Scientist: The target is fibrillarin-like rRNA/tRNA 2'-O-methyltransferase: MSEVITVKQTNMENIYECEFNDGSFRLCTRNLVPNFNVYGERLIKYEGVEYREWNAFRSKLAGAILKGLKTNPIRKGTKVLYLGAASGTTISHVSDIIELNGKAYGVEFSPRVVRELLLVAQRRPNIFPLLADARFPQSYKSVVENVDVLYVDIAQPDQTDIAIYNAKFFLKVNGDMLLVIKARSIDVTKDPKEIYKTEVEKLENSNFETIQIINLDPYDKDHAIVLSKYKG

The starting design is a 76-residue minibinder: GKYSDYLKKFGRKLVKKYGVSKKDAQQIVKNVADIYDDDPNIDIDDEDDGEDTNDEDTQLMLFSLKKFLQAVIDAR

Here is the predicted structure of the unmutated complex.
């Protein structure tokens, strides 16, 4: 097993780069819950601080950072509405970044997935798992406050329309959206670049200002992430 | 069901103390019930003791009620 040489903070708050003696570099976050991992990730101890390795093949946000995301709107204290939290891989790193004064509301449709997220949330008090259908934000309006960031990673043909509708309920004006575009969930035959263009046009026609579009290949084929700002 | 009294009490608390609409409170309670009734890892044959309100499943369910209450407060 390779040994850690250094851990240095990146230009993004609470996101670190770990260098190992085999010449490799990996993203990591500072562990909110020392001695516990979430998805079997490596725990790295360096100068009295524990970090969790952040796997870009398991986390689209990590992939976006490695692919050149210039700014991360998810910062210390950020309130995040997270659509499609799945088994909790990415949201657990969000939990590390935002710390205890932040909050991450994780919306999932599946009762089994929400139960898995509740196990994660038992140790991570800034994660709030919610059983709901993201198509109907009215059903969870009473349990979600206005948020600084909307993170969307859902496998639906109308994923962008769902994201826009959720933003109208919960995203603060001048808040940011990170939208994962899953080309194969929208159209199995079209060129992904044409699909990304169409979805970005939907955002721009709905009072979003595009900041960056990031192709997630090779971490996720036929996926992109769009960072945009909501203008209300 | 196993959690019916806890869930009824919680739903009434949401309505009476925190001003949640009855419709929204009933949906929250239903969602908690769905989480714990549909879990494939729940062994329904484990309930031979019936009296222990402190088993791991009950503690997780009670924890989820605390999370939902905090979310309601913060959303107000």
């Amino acid at each position: 097993m390779s040994e850690v040489i250094t851990v240095k903070q990146t230009n993004m708050e609470n996101i670190y780069e770990c260098e190992f003696n085999d010449g490799s570099f990996r993203l990591c976050t500072r562990n909110l819950v020392p001695n516990f991992n979430v998805y079997g990730e490596r725990l790295i101890k360096y100068e009295g601080v524990e970090y969790r390795e952040w796997n870009a093949f398991r986390s689209k946000l990590a992939g976006a950072i490695l692919k050149g995301l210039k700014t991360n709107p998810i910062r210390k204290g950020t309130k995040v509405l997270y659509l499609g939290a799945a088994s909790g891989t990415t949201i657990s790193h969000v939990s590390d970044i935002i710390e205890l004064n932040g909050k991450a509301y994780g919306v999932e449709f599946s009762p089994r997935v929400v139960r898995e997220l509740l196990l994660v949330a038992q140790r991570r008090p800034n994660i709030f798992p919610l059983l709901a259908d993201a198509r109907f934000p009215q059903s969870y309006k009473s349990v979600v406050e206005n948020v600084d960031v909307l993170y969307v990673d859902i496998a639906q043909p109308d994923q962008t329309d769902i994201a826009i509708y959720n933003a109208k309920f919960f995203l603060k004006v001048n808040g940011d959206m990170l939208l994962v575009i899953k080309a194969r969930s929208i159209d199995v035959t079209k060129d992904p670049k044409e699909i990304y263009k169409t979805e970005v046009e939907k955002l721009e026609n709905s009072n979003f200002e595009t900041i960056q579009i990031i192709n997630l290949d090779p971490y996720d084929k036929d996926h992109a992430i769009v960072l945009s700002k909501y203008k209300g | 069901g196993k959690y019916s009294d806890y869930l009824k009490k919680f739903g009434r608390k949401l309505v009476k103390k925190y001003g949640v609409s009855k419709k929204d409170a009933q949906q929250i309670v239903k969602n908690v019930a769905d989480i714990y009734d549909d879990d494939p890892n729940i062994d329904i044959d484990d309930e031979d003791d019936g009296e222990d309100t402190n088993d791991e499943d009950t503690q997780l369910m009670l924890f989820s009620l605390k999370k939902f209450l905090q979310a309601v407060i913060d959303a107000r």

How does it sit on the target?

Colleague: All structures and binding effects here come from a prediction model, not from laboratory measurement. The binder presents its second and third helices. Its Ile35 and Leu60 lie against a target helix bearing Arg115 and Leu118, while its Ile28, Ala71 and Ala75 gather around the target's loop residue Val143. Its Asn31 and Lys67 form hydrogen bonds to the target's backbone.

Scientist: What happens on changing the binder's aspartate 57 to glutamine?

Colleague: Asp57, in helix 3, forms a salt bridge with the target's Arg115. The mutant scores below the starting design, which remains the running best. It has no reliable predicted placement, but a likely cost is that neutral glutamine cannot balance the arginine's charge.

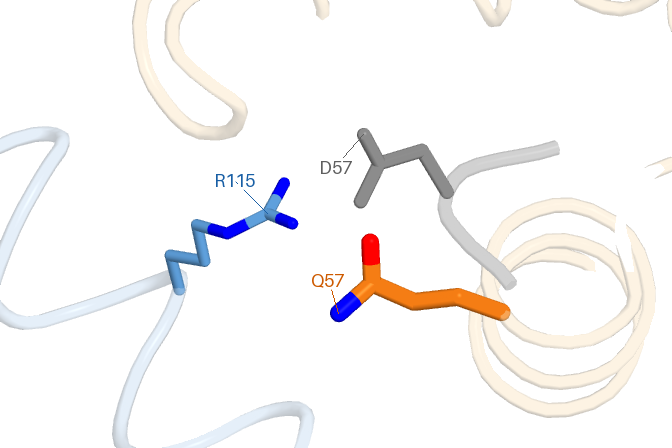
Aspartate 57 to glutamine, overlaid on the earlier pose beside target Arg115, with the old side chain gray, the new one orange and the target blue. Throughout, dashed lines are the polar contacts of just the one model drawn; some don't hold up in repeat predictions, and the text doesn't count them.

Scientist: How about isoleucine 42 to leucine together with leucine 60 to arginine?

Colleague: Ile42 is a loop residue without lasting target contact, while Leu60, in helix 3, rests on the target's Leu118, Leu119 and Gln122. This pair scores below the running best, and its position on the target is uncertain. Putting a charge against two leucines is probably unfavorable, though the changes are not separated.

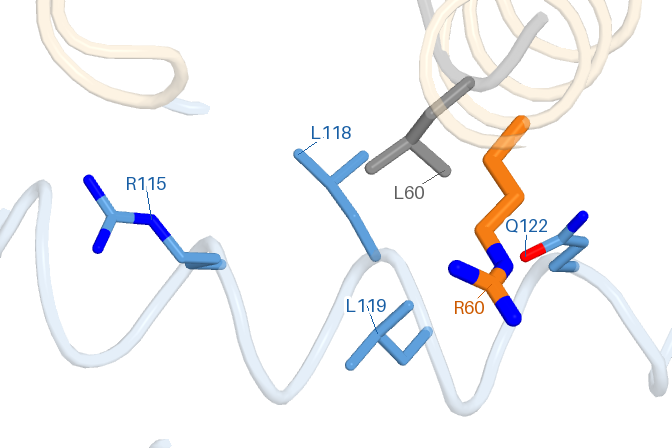
Leucine 60 to arginine, with target Arg115, Leu118, Leu119 and Gln122.

Scientist: And aspartate 39 to tyrosine with glutamine 70 to arginine?

Colleague: Asp39, in a loop, has no consistent partner, and Gln70, in helix 3, lies against the target's Phe128. The mutant scores about level with the running best, so neither change is kept. Tyr39 finds no partner either, and Arg70 still meets Phe128. Elsewhere, contacts form with the target's Ser139, Ser142 and Glu145, but the binder's Asn31 leaves Leu131 and its Ala75 leaves Val143. Gains and losses may cancel.

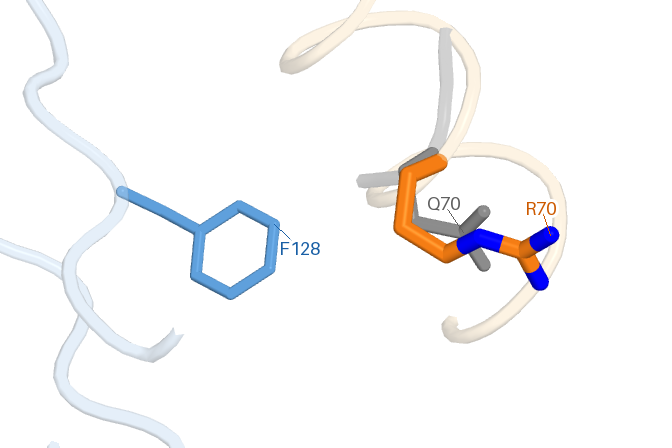
Glutamine 70 to arginine, beside target Phe128.

Scientist: What does leucine 60 to threonine do?

Colleague: It replaces the side chain spanning the target's Leu118, Leu119 and Gln122, and the result scores below the running best. No dependable pose emerges. Threonine is shorter and more polar, so it plausibly covers this greasy patch less well.

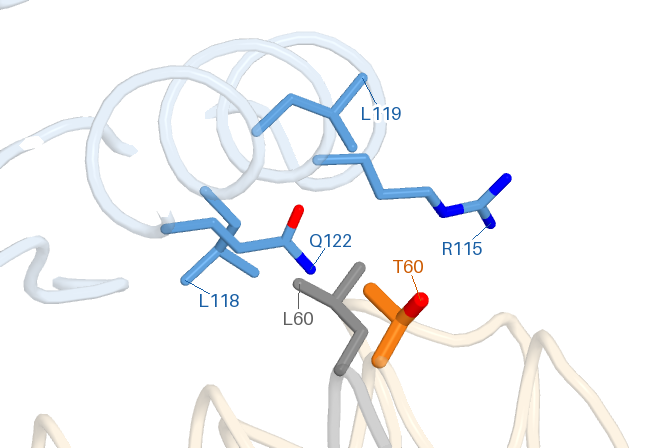
Leucine 60 to threonine, with target Arg115, Leu118, Leu119 and Gln122.

Scientist: What about glutamine 70 to glutamate?

Colleague: Gln70 leans on the target's Phe128. With glutamate there, the design scores below the running best and cannot be placed with confidence. Since the mutant carrying arginine held level, the trouble may be negative charge in particular.

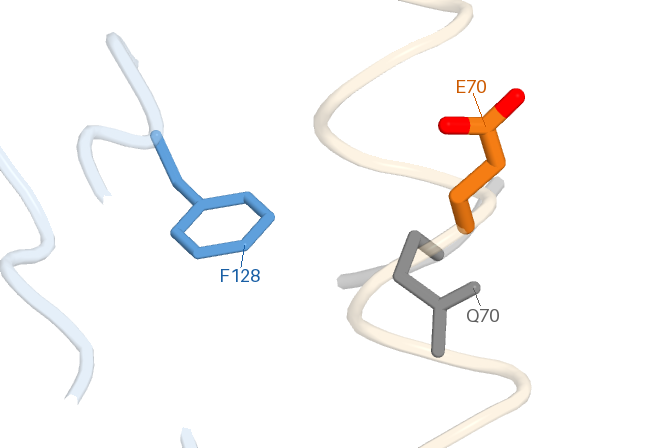
Glutamine 70 to glutamate, beside target Phe128.

Scientist: Suppose we change tyrosine 36 to phenylalanine.

Colleague: Tyr36, in helix 2, sits against the target's Arg115. This mutant scores far above the starting design and becomes the running best. Phe36 keeps that contact and also reaches the target's Leu118. Removing the hydroxyl probably lets the ring settle onto the nonpolar surface without burying a polar group.

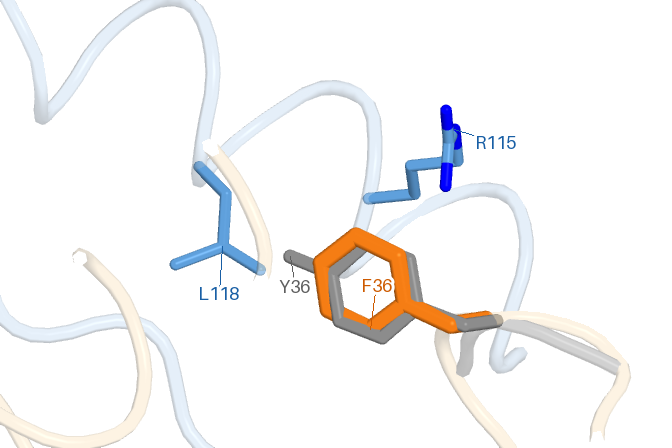
Tyrosine 36 to phenylalanine, with target Arg115 and Leu118.

Scientist: With Phe36 in place, what about valine 72 to asparagine?

Colleague: Val72, in helix 3, only grazes the target's Ser142 and Val143. The change scores far below the running best. Asn72 gains a hydrogen bond to the Ser142 backbone, but the binder's Ile28 loses its contact with Val143. The new bond apparently cannot repay the disturbance to hydrophobic packing.

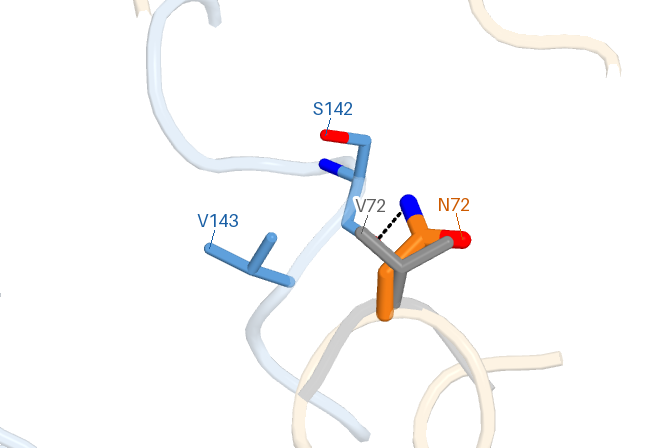
Valine 72 to asparagine, with target Ser142 and Val143.

Scientist: And leucine 69 to glutamate?

Colleague: Leu69 is in helix 3 and makes no sustained contact with the target. The mutant scores above the running best and takes its place. Glu69 has no regular partner either, so the contacts do not explain the gain. Glutamate may simply suit a position facing water.

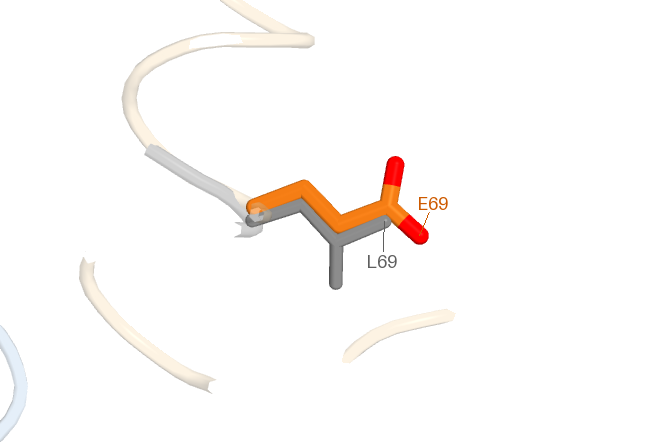
Leucine 69 to glutamate, with no target residue near enough to draw.

Scientist: Carrying Glu69 forward, how does aspartate 57 to glycine fare?

Colleague: Asp57 still pairs with the target's Arg115. Glycine scores below the running best. The salt bridge disappears, and the binder's Ile35 trades its packing against Arg115 for a backbone hydrogen bond. Glycine can also loosen a helix, but the lost charge is an explanation that fits glutamine too.

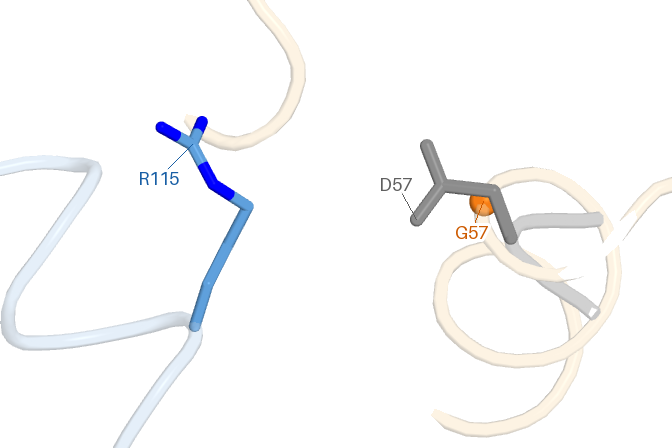
Aspartate 57 to glycine, beside target Arg115.

Scientist: What of aspartate 34 to isoleucine plus phenylalanine 68 to leucine?

Colleague: Asp34, in helix 2, brushes the target's Pro111 and Leu131, and Phe68, in helix 3, rests on its Leu130. Together the changes score above the running best, and both are kept. Ile34 now nestles against Pro111 and Leu131, while Leu68 only skims Leu130 and Val143. The added nonpolar contact at 34 is a plausible cause, but neither change appears alone.

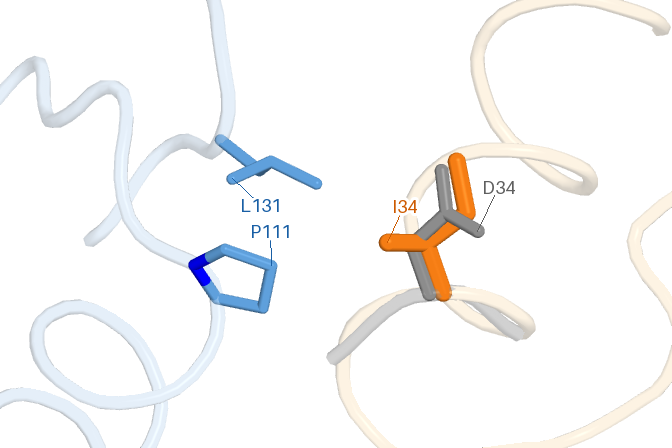
Aspartate 34 to isoleucine, with target Pro111 and Leu131.

Scientist: How about valine 20 to leucine with serine 64 to isoleucine?

Colleague: Val20, in a loop, just reaches the target's Ser142, and Ser64, in helix 3, touches its Leu118. The mutant scores much the same as the running best, which stays. Leu20 sits more fully against Ser142 and Ile64 remains on Leu118. The binder's Gln27 picks up the target's Ser139, but its Asp24 loses a hydrogen bond to Ser142, perhaps an even trade.

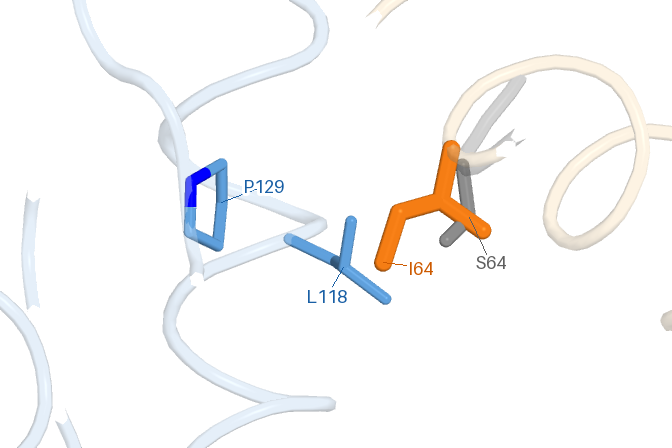
Serine 64 to isoleucine, with target Leu118 and Pro129.

Scientist: And serine 64 to alanine, alone?

Colleague: Again the serine's partner is the target's Leu118. Alanine scores on a par with the running best and is not adopted. It makes the same contact, suggesting that the hydroxyl contributes little.

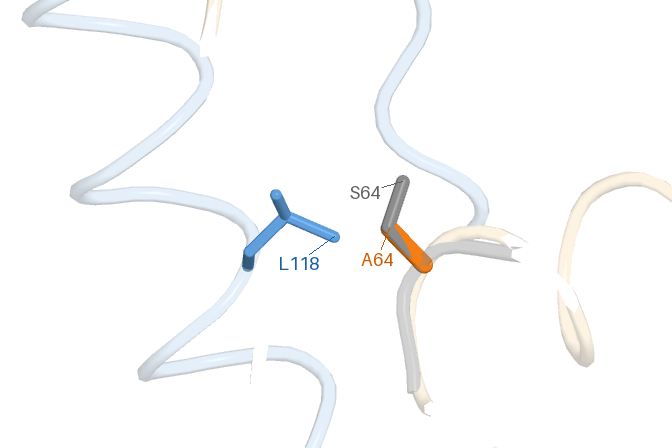
Serine 64 to alanine, beside target Leu118.

Scientist: What follows from aspartate 74 to asparagine?

Colleague: Asp74, in helix 3, forms a salt bridge with the target's Lys103 but also lies near its negatively charged Glu145. The mutant scores roughly even with the running best, so aspartate stays. Asn74 touches Lys103 and hydrogen bonds to the target's Tyr105. That bond and the relief from repulsion may offset the lost attraction.

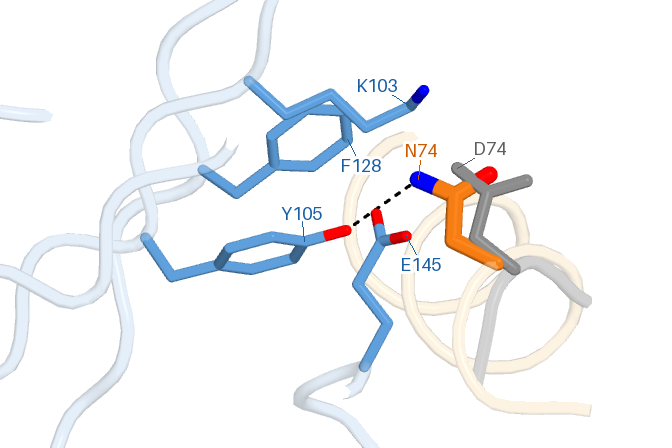
Aspartate 74 to asparagine, with target Lys103, Tyr105, Phe128 and Glu145.

Scientist: Consider aspartate 24 to arginine with leucine 68 to phenylalanine.

Colleague: In the running best, Asp24 of helix 2 makes a salt bridge to the target's Lys141 and a hydrogen bond to its Ser142, while Leu68 lightly touches its Leu130 and Val143. The pair scores far below that design. Arg24 gives up both interactions for a hydrogen bond to the target's Gln138 backbone, and Phe68 regains its packing with Leu130. Reversing the charge beside a lysine seems the likelier cause, since earlier designs accommodated Phe68, but it is not isolated.

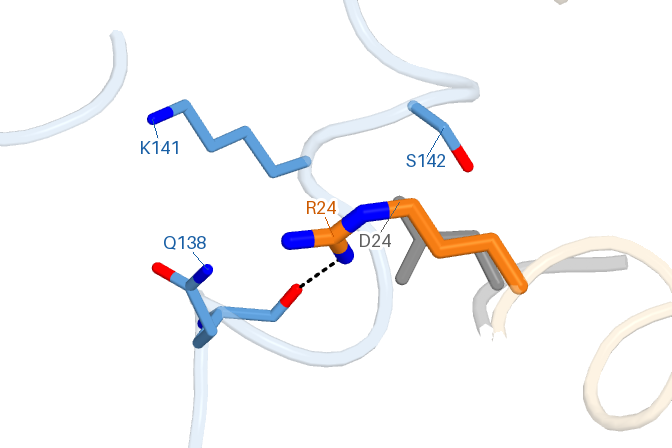
Aspartate 24 to arginine, with target Gln138, Lys141 and Ser142.

Scientist: What about lysine 67 to tryptophan?

Colleague: Lys67, in helix 3, hydrogen bonds to the target's backbone at Pro125 and Ile127 and lies along its Phe128. Tryptophan scores below the running best. Its ring contacts the target's Ala121, Pro125 and Phe128, but both hydrogen bonds vanish, and the binder's Gln70 comes off Phe128. Bulk seems a poor substitute for an amino group that can serve two backbone carbonyls.

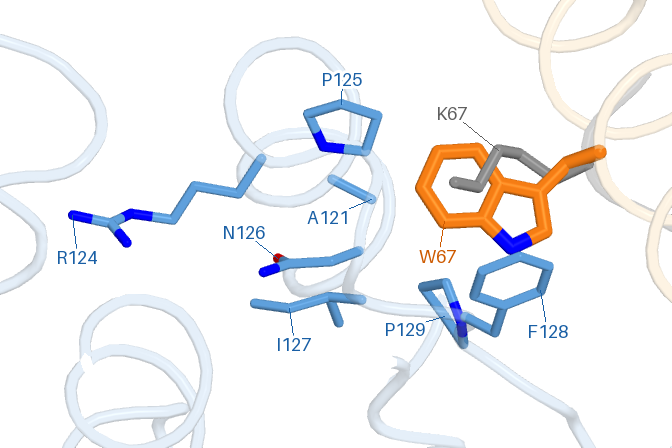
Lysine 67 to tryptophan, with target residues including Ala121, Pro125, Ile127 and Phe128.

Scientist: And phenylalanine 63 to threonine with alanine 71 to asparagine?

Colleague: Both are in helix 3, where Phe63 covers the target's Leu118, Ala121 and Gln122, and Ala71 meets its Val143. This mutant scores about level with the running best and is not kept. Thr63 scarcely reaches Gln122, whereas Asn71 hydrogen bonds to the target's Lys103 and fits against its Tyr105, Phe128 and Val143. The binder's Lys67 also shifts one backbone bond from Pro125 to Ala121. Gains at one site may mask losses at the other.

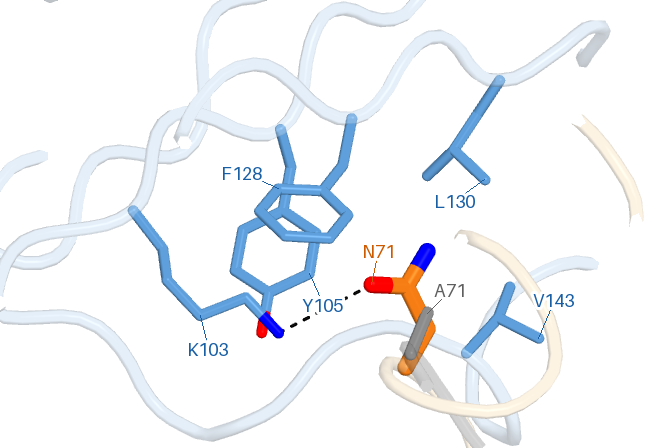
Alanine 71 to asparagine, with target Lys103, Tyr105, Phe128, Leu130 and Val143.

Scientist: Which design is best overall?

Colleague: The one combining tyrosine 36 to phenylalanine, leucine 69 to glutamate, aspartate 34 to isoleucine and phenylalanine 68 to leucine. It scores far above the start, with a confidently predicted interface. Its sequence is: GKYSDYLKKFGRKLVKKYGVSKKDAQQIVKNVAIIFDDDPNIDIDDEDDGEDTNDEDTQLMLFSLKKLEQAVIDAR

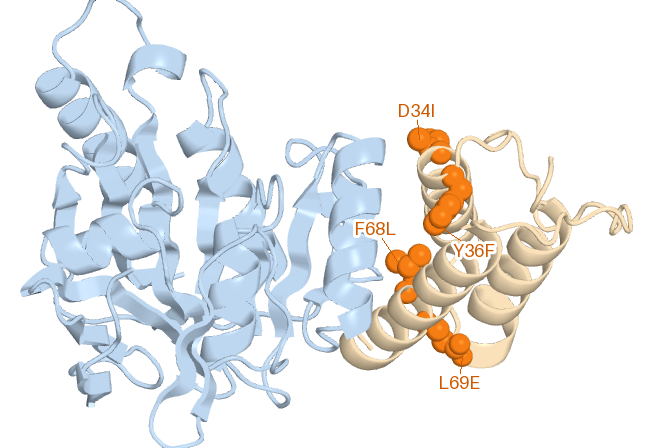
The whole final complex, with the target pale blue, the binder pale orange and side chains that differ from the start as orange spheres.

Scientist: So what does this target want from a binder?

Colleague: The predictions favor nonpolar side chains against the target's helix around Leu118, especially phenylalanine at binder position 36 and leucine at 60. Isoleucine at 34 extends that surface toward the target's Pro111 and Leu131, and is favored jointly with leucine at 68. Around this patch, they favor matched polar groups: Asp57 for the target's Arg115, Lys67 for its backbone carbonyls and, less certainly, Asp24 for its Lys141. Glutamate is preferred at 69 despite having no steady partner, while 64 tolerates alanine and 74 tolerates asparagine.

They argue against a short polar residue or, probably, a charge at binder position 60, and against losing the acid at 57, placing glutamate at 70 or putting tryptophan at 67. They also favor keeping valine at 72, where asparagine adds a hydrogen bond but appears to disrupt the packing around the target's Val143.